# A nanobody against a Nitrosomonadales UPF0033 protein, substitution by substitution

A glutamate on a β-strand of the target is the landmark of this site: one loop of the starting nanobody meets its side chain while another pairs with its backbone. The target is a UPF0033 domain-containing protein from Nitrosomonadales, possibly just one domain of it.

Target sequence: MINFDAEVDAIGLKCPMPMLKCKKGLNQLERKGVLKIMTTDKDAKKDFDFFCKQTGHKILSIEDHESVTTFFIEKA

Starting nanobody (VHH): EVQLVESGGGLVQPGGSLRLSCAASGFEISEYIMSWVRQAPGKGLEWIGRIYRSGYLGYNPSLKSLVTISRDNSKNTLYLQMNSLRAEDTATYYCAKNKGDIVIKNNLSNMDYWGQGTTVTVSS

Every structure here, and every verdict on whether a substitution helps or hurts, comes from computation rather than experiment. Residues are numbered sequentially along each chain, not by an antibody scheme.

That glutamate is target E7. In the binder's CDR2, R50 forms a salt bridge with it and Y52 a hydrogen bond, while S54 and Y56 cover target D9, I11 and M38. CDR3 pairs its backbone with target D5 and E7, and reaches a target helix carrying K21, K24, G25 and Q28. Each candidate is made from, and compared with, the baseline, meaning the best design so far.

## Where CDR2 and CDR3 flank the strand

Candidate 1 changes Y to G at position 52 and K to R at position 105, and it ranks lower than the starting design. Binder Y52 lies against target E7 and D9, whereas glycine only grazes D9, and nearby binder S54 loses its hold on target D9 and I11. R105 keeps the backbone pairing with target D5 and adds hydrogen bonds to N3 and the backbone of F4. These gains, and others at binder P61 and D101, apparently fail to offset the loosened CDR2.

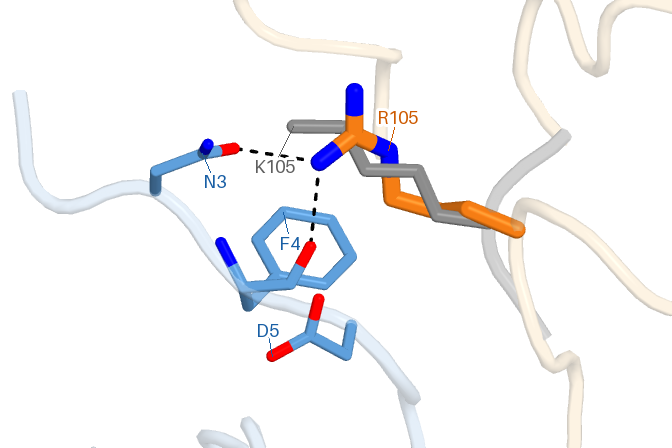
K to R at position 105 beside target N3, F4 and D5, with the old side chain gray, the new one orange and target residues blue. Dashes in these pictures mark polar contacts in a single prediction; only those that persist from model to model count as bonds in the text.

Candidate 2, Y to I at position 56 with I to V at position 102, is predicted to bind more weakly. In the baseline, binder Y56 rests on target I11 and M38, and binder I102 sits between target V8 and the helix residues K24, G25 and Q28. Both substitutions remove nonpolar surface, but the model cannot place this candidate reliably, so the contacts do not say which one matters.

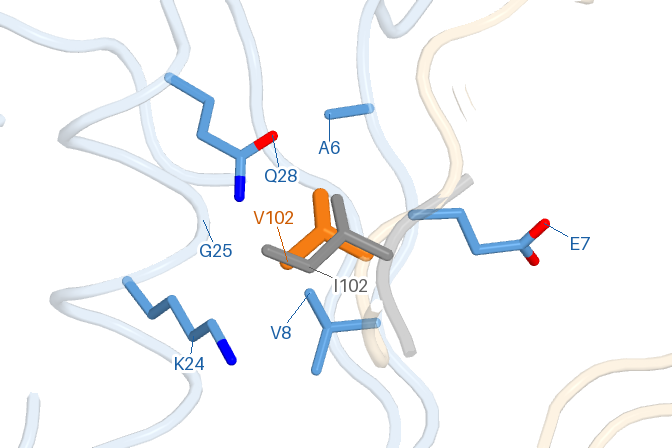
I to V at position 102, among target V8, K24, G25 and Q28.

With S to M at position 54 and I to F at position 102, candidate 3 ranks far lower. No trustworthy complex emerges, leaving only chemistry to reason from. Methionine lacks the hydroxyl that binder S54 offers target D9, and phenylalanine may be too bulky for the space between strand and helix.

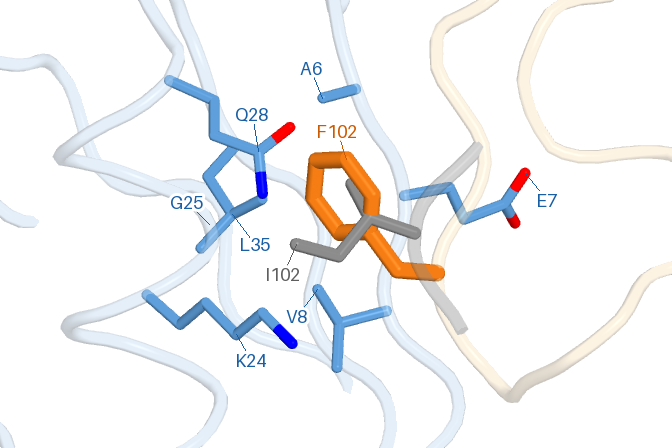
I to F at position 102, with target V8, K24, G25, Q28 and L35.

Candidate 4 takes S to T at position 54 and Y to L at position 56, and by the model it is much less likely to bind. Its placement is uncertain. Threonine keeps a hydroxyl, but its extra methyl could crowd target D9 and I11, while leucine offers target I11 and M38 no flat ring. Substitutions that look mild can be costly as a pair.

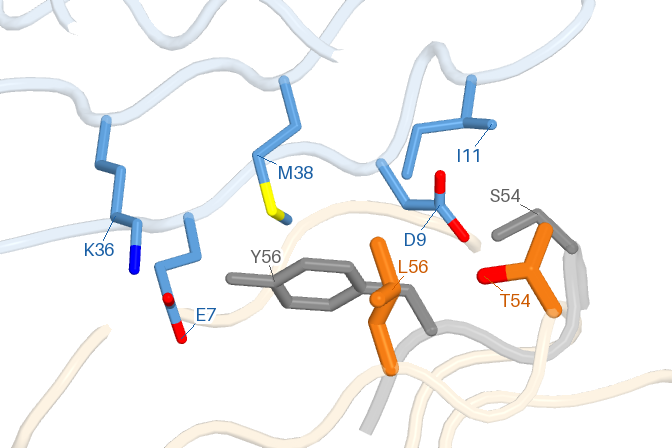
Y to L at position 56 and S to T at position 54, near target D9, I11 and M38.

Candidate 5 combines Y to F at position 52 with I to V at position 102, ranks higher, and becomes the baseline. Binder F52 gives up the hydrogen bond to target E7, yet still lies against E7 and D9 and now reaches M38. V102 touches the same target residues as isoleucine, and binder D101 settles against target K24. This suggests that the ring at 52 matters more than its hydroxyl, although neither substitution is isolated. Valine's presence here also makes the loss of Y56 the likelier problem in candidate 2.

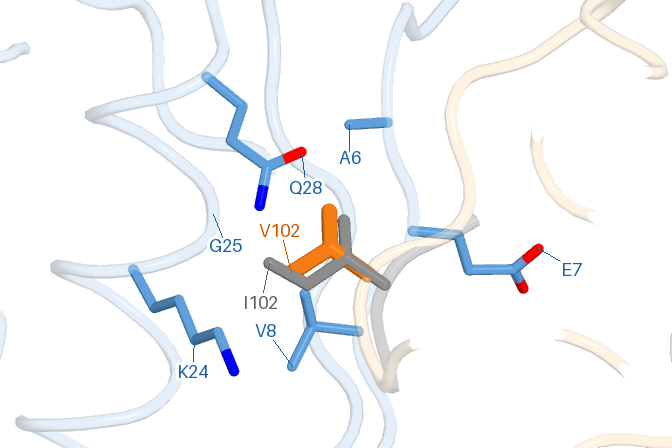
I to V at position 102, shown with target V8 and the helix residues K24, G25 and Q28.

## CDR2 over target E7, D9 and I11

Changing F to V at position 52 and S to R at position 54 puts candidate 6 far below the new baseline. There is no dependable structure to inspect. Valine probably cannot span target E7, D9 and M38 as the ring does. Arginine complements D9 in charge, but it may be much too long for a spot where serine bonds at close range.

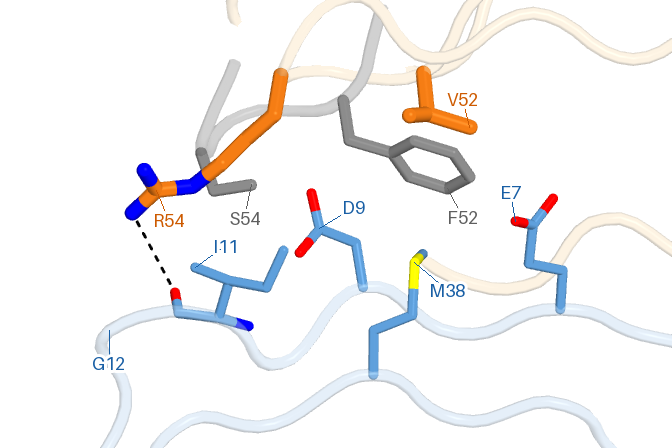
S to R at position 54 and F to V at position 52, facing target E7, D9, I11 and M38.

Candidate 7 pairs F to V at position 52 with I to F at position 104, and its predicted binding is much weaker. Binder V52 keeps contact with target D9 but loses E7 and M38. In CDR3, F104 leans on target A6 and Q28, which isoleucine only brushes, while binder V102 comes away from the helix. Binder R53 gains a salt bridge to target D9 and hydrogen bonds to the target backbone, but these seem a poor trade for the lost packing.

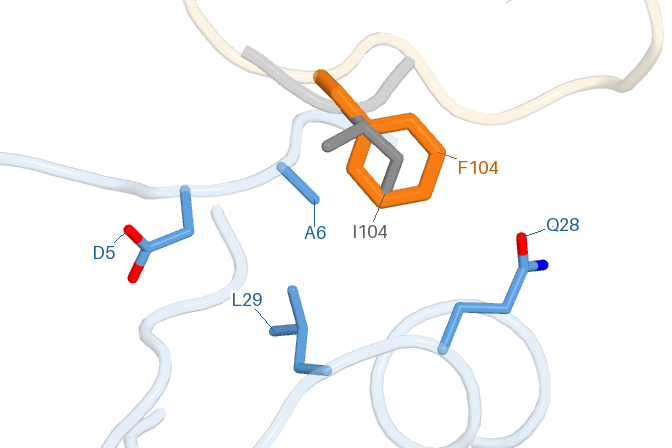
I to F at position 104, next to target D5, A6, Q28 and L29.

Candidate 8, F to K at position 52 plus S to W at position 54, also ranks far lower. The model settles on no clear binding mode. Lysine might seem suited to the acidic target E7 and D9, but it sacrifices the ring's broad surface, and tryptophan puts the largest side chain where a small hydroxyl fits.

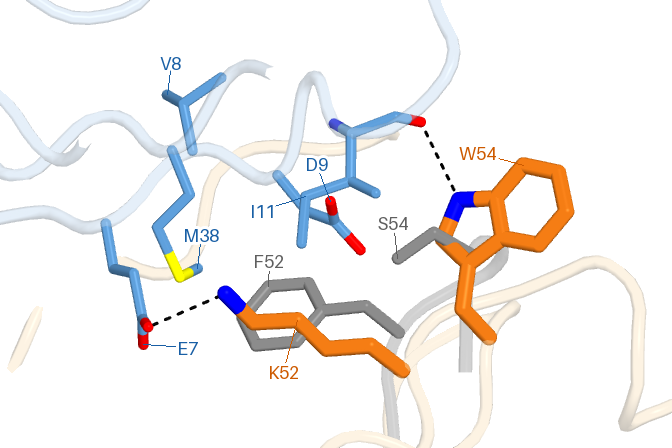
F to K at position 52 and S to W at position 54, over target E7, D9, I11 and M38.

R to Q at position 50 and Y to F at position 56 make candidate 9 far less likely to bind, by the model. Neutral glutamine cannot reproduce the salt bridge from binder R50 to target E7, which is a plausible cause. Phenylalanine retains a ring for target I11 and M38, but without a reliable complex, a role for the missing hydroxyl cannot be excluded.

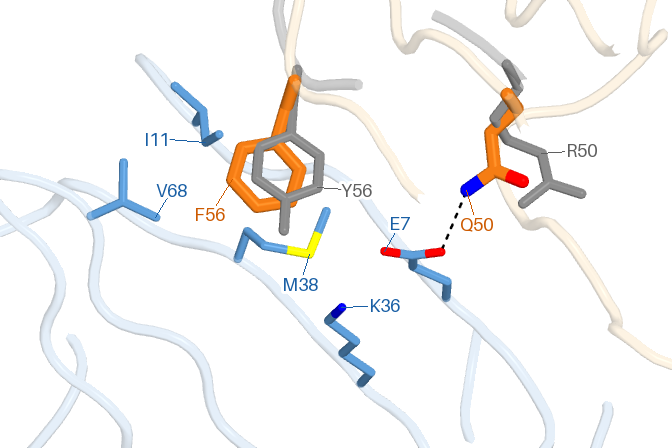
Y to F at position 56 and R to Q at position 50, with target E7, I11, K36 and M38.

## The helix lysines and the loops at either end of the strand

Candidate 10 has D to E at position 101 and K to H at position 105, and is predicted to bind much more weakly. Binder E101 still forms salt bridges with target K21 and K24, but its packing shifts from K24 to K21, and binder V102 also loses K24. H105 keeps the backbone bond to target D5 while losing F4. The longer acid may nudge CDR3 out of place, though such modest changes hardly explain so large a drop.

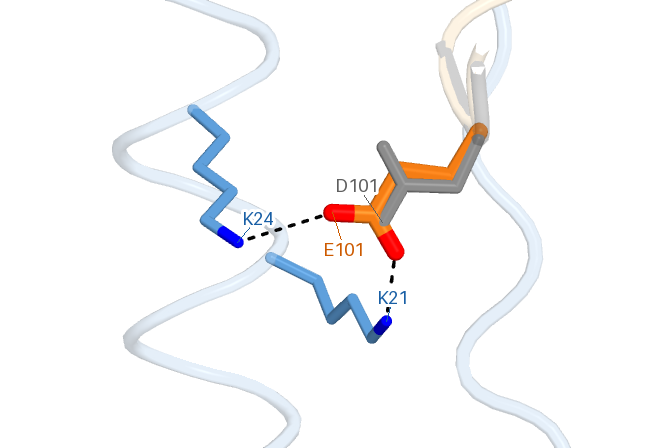
D to E at position 101, beside target K21 and K24.

In candidate 11, S to Y at position 54 and I to K at position 104 give a far lower rank. The complex cannot be modelled with confidence. Tyrosine carries its hydroxyl much farther out than serine, probably too far to preserve the bonding to target D9. Lysine adds a charge where binder I104 only skims target D5, A6 and Q28, and its share of the loss is unknown.

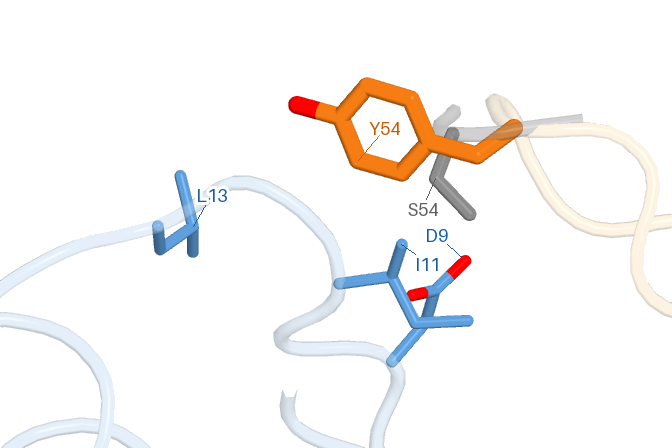
S to Y at position 54, near target D9, I11 and L13.

Candidate 12 introduces F to P at position 52 and S to P at position 54, and computed binding falls sharply. Proline restricts the backbone and has no amide hydrogen to donate. Besides removing the ring and hydroxyl that meet target D9, the pair may reshape CDR2, although no reliable structure is available to confirm that.

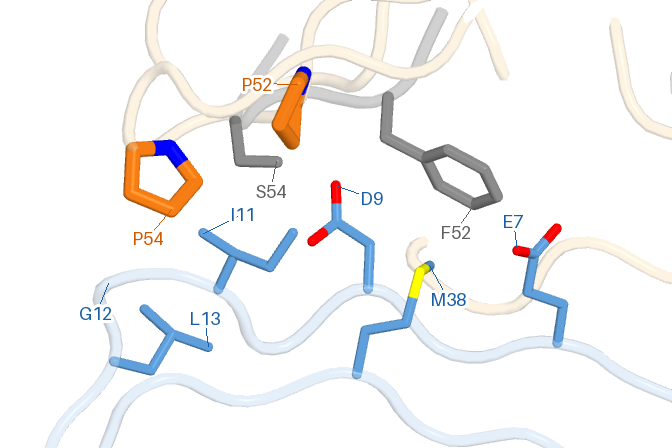
F to P at position 52 and S to P at position 54, alongside target E7, D9, I11 and M38.

Candidate 13, G to S at position 58 with K to V at position 105, is predicted to bind more tightly, and both substitutions carry forward. Binder G58 has no consistent target contact, whereas serine hydrogen-bonds to target E7, supplying a hydroxyl partner that the glutamate has lacked since Y52 was replaced. V105 preserves the contacts with target F4 and D5, including the backbone bond, and binder P61 now touches target M1. Valine's preference for extended backbones could suit this pairing, but either substitution may account for the gain.

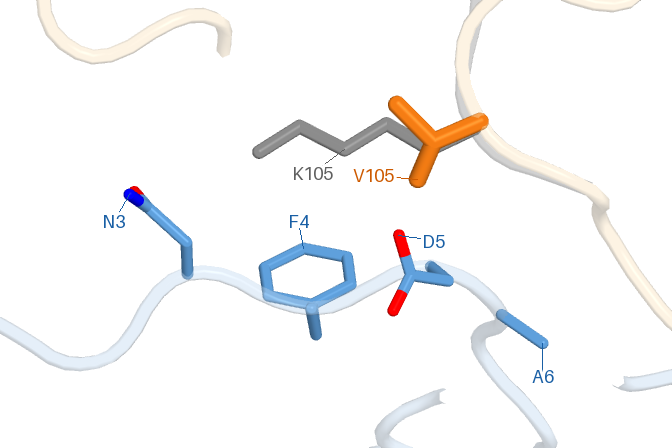
K to V at position 105, against target N3, F4, D5 and A6.

Candidate 14 changes S to G at position 58 and D to R at position 101, and ranks far below that baseline. Its binding geometry is unresolved. Glycine removes the new bond to target E7, and arginine puts a positive charge where aspartate pairs with target K21 and K24. Since earlier baselines dock with G58, charge repulsion is the stronger suspect.

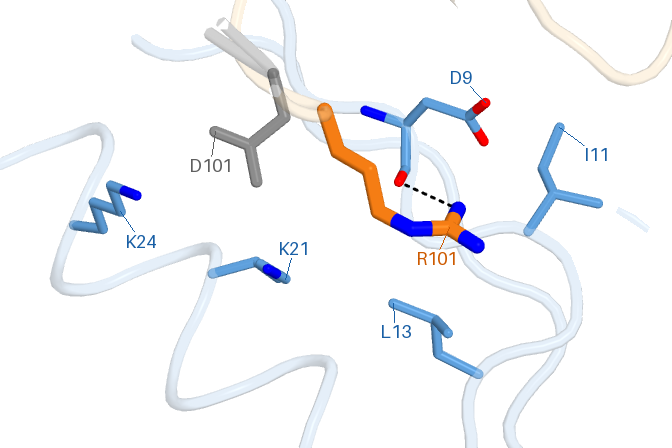
D to R at position 101, with target K21, K24, D9 and L13.

## Along the CDR3 backbone

With N to H at position 98 and N to G at position 106, candidate 15 ranks far higher and takes over as the baseline. Neither binder position makes a lasting target contact before or after, so contacts do not explain the result. The two flank the binding stretch of CDR3. Glycine might permit a more comfortable turn, or histidine might support the loop's base, but both ideas are conjecture.

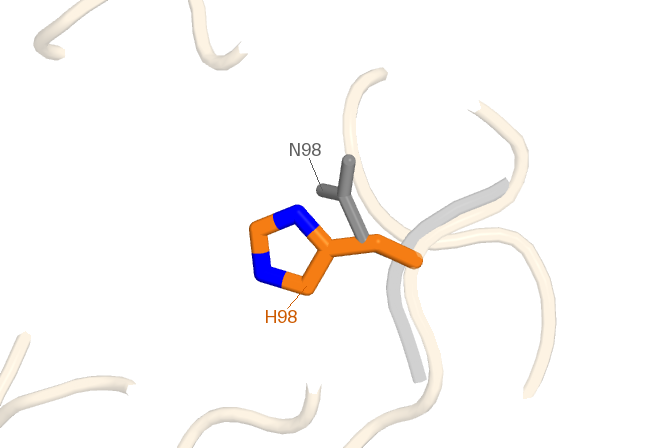
N to H at position 98, with no target residue close enough to be drawn.

Candidate 16 carries V to F at position 102 and V to Y at position 103, and the model finds it much less likely to bind. Binder F102 touches target V8 and K24 but no longer G25 or Q28. Y103 keeps the backbone bond to target E7 and adds packing there, yet binder F52 loses target M38 and binder D101 stops leaning on target K24. As in candidate 3, a ring at 102 may be too large to seat against the helix.

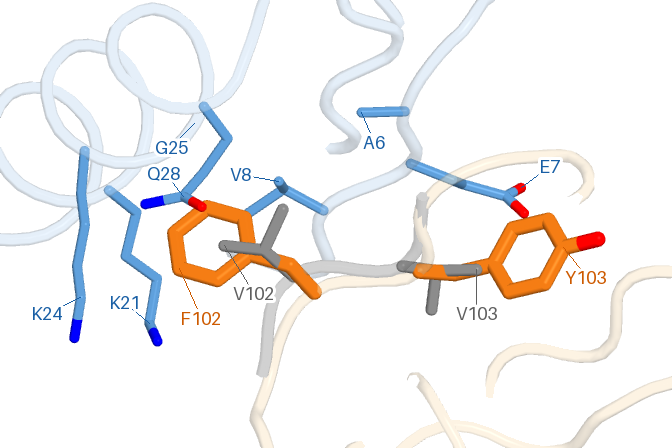
V to F at position 102 and V to Y at position 103, by target E7, V8, K24, G25 and Q28.

Candidate 17, I to V at position 33 and V to P at position 105, ranks lower, leaving the baseline unchanged. Position 33, in CDR1, has no regular target contact with either side chain. P105 still rests on target F4 and D5, and binder I104 picks up target A6, but the backbone bond to D5 disappears. Proline's missing amide hydrogen is a likely reason, though an indirect effect from CDR1 remains possible.

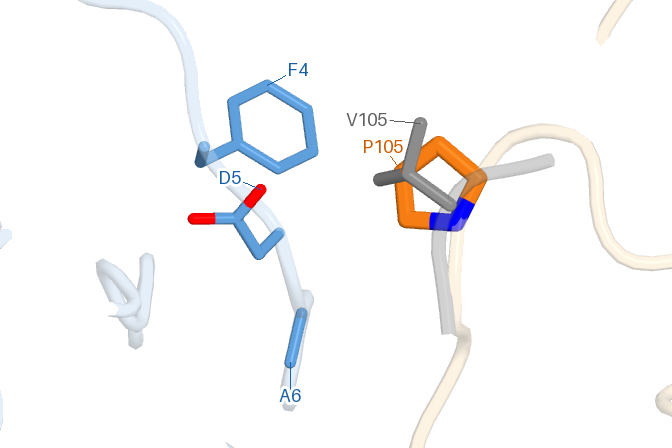
V to P at position 105, beside target F4, D5 and A6.

## The whole interface

The best design is candidate 15, which ranks far above the start and has a confidently predicted interface. It carries F52 and V102 from candidate 5, S58 and V105 from candidate 13, and its own H98 and G106.

Final sequence: EVQLVESGGGLVQPGGSLRLSCAASGFEISEYIMSWVRQAPGKGLEWIGRIFRSGYLSYNPSLKSLVTISRDNSKNTLYLQMNSLRAEDTATYYCAKHKGDVVIVGNLSNMDYWGQGTTVTVSS

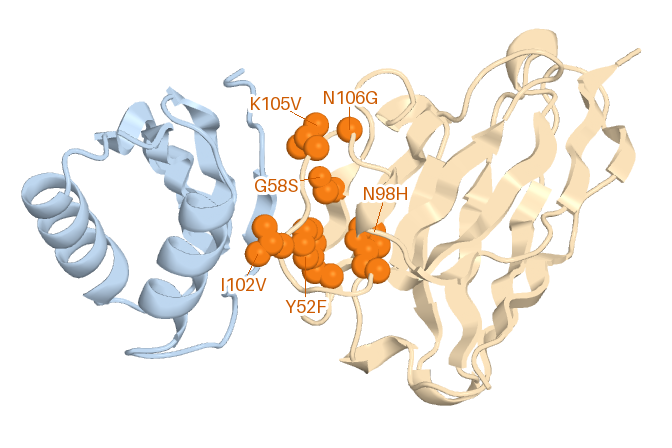
The final complex, with the target pale blue, the binder pale orange and side chains that differ from the start as orange spheres.

In CDR2, the predictions favor R50 and S58 as polar partners for target E7, an aromatic ring at 52 across target E7, D9 and M38, a small serine at 54 for target D9, and tyrosine at 56 over target I11 and M38. Binder R53 sits near the like-charged target K21, a possible liability that no candidate tests.

In CDR3, they favor aspartate at 101 for target K21 and K24, a compact aliphatic residue at 102 between strand and helix, and valines at 103 and 105 whose backbones pair with target E7 and D5. H98 and G106 are favored together, despite lying outside the contact surface.

Because the substitutions come in pairs, the warnings are inferences too. The predictions argue against losing the ring at 52 or 56, enlarging 54, putting a ring at 102, neutralizing R50, lengthening D101 or reversing its charge, and placing proline where the binder's backbone donates a hydrogen bond.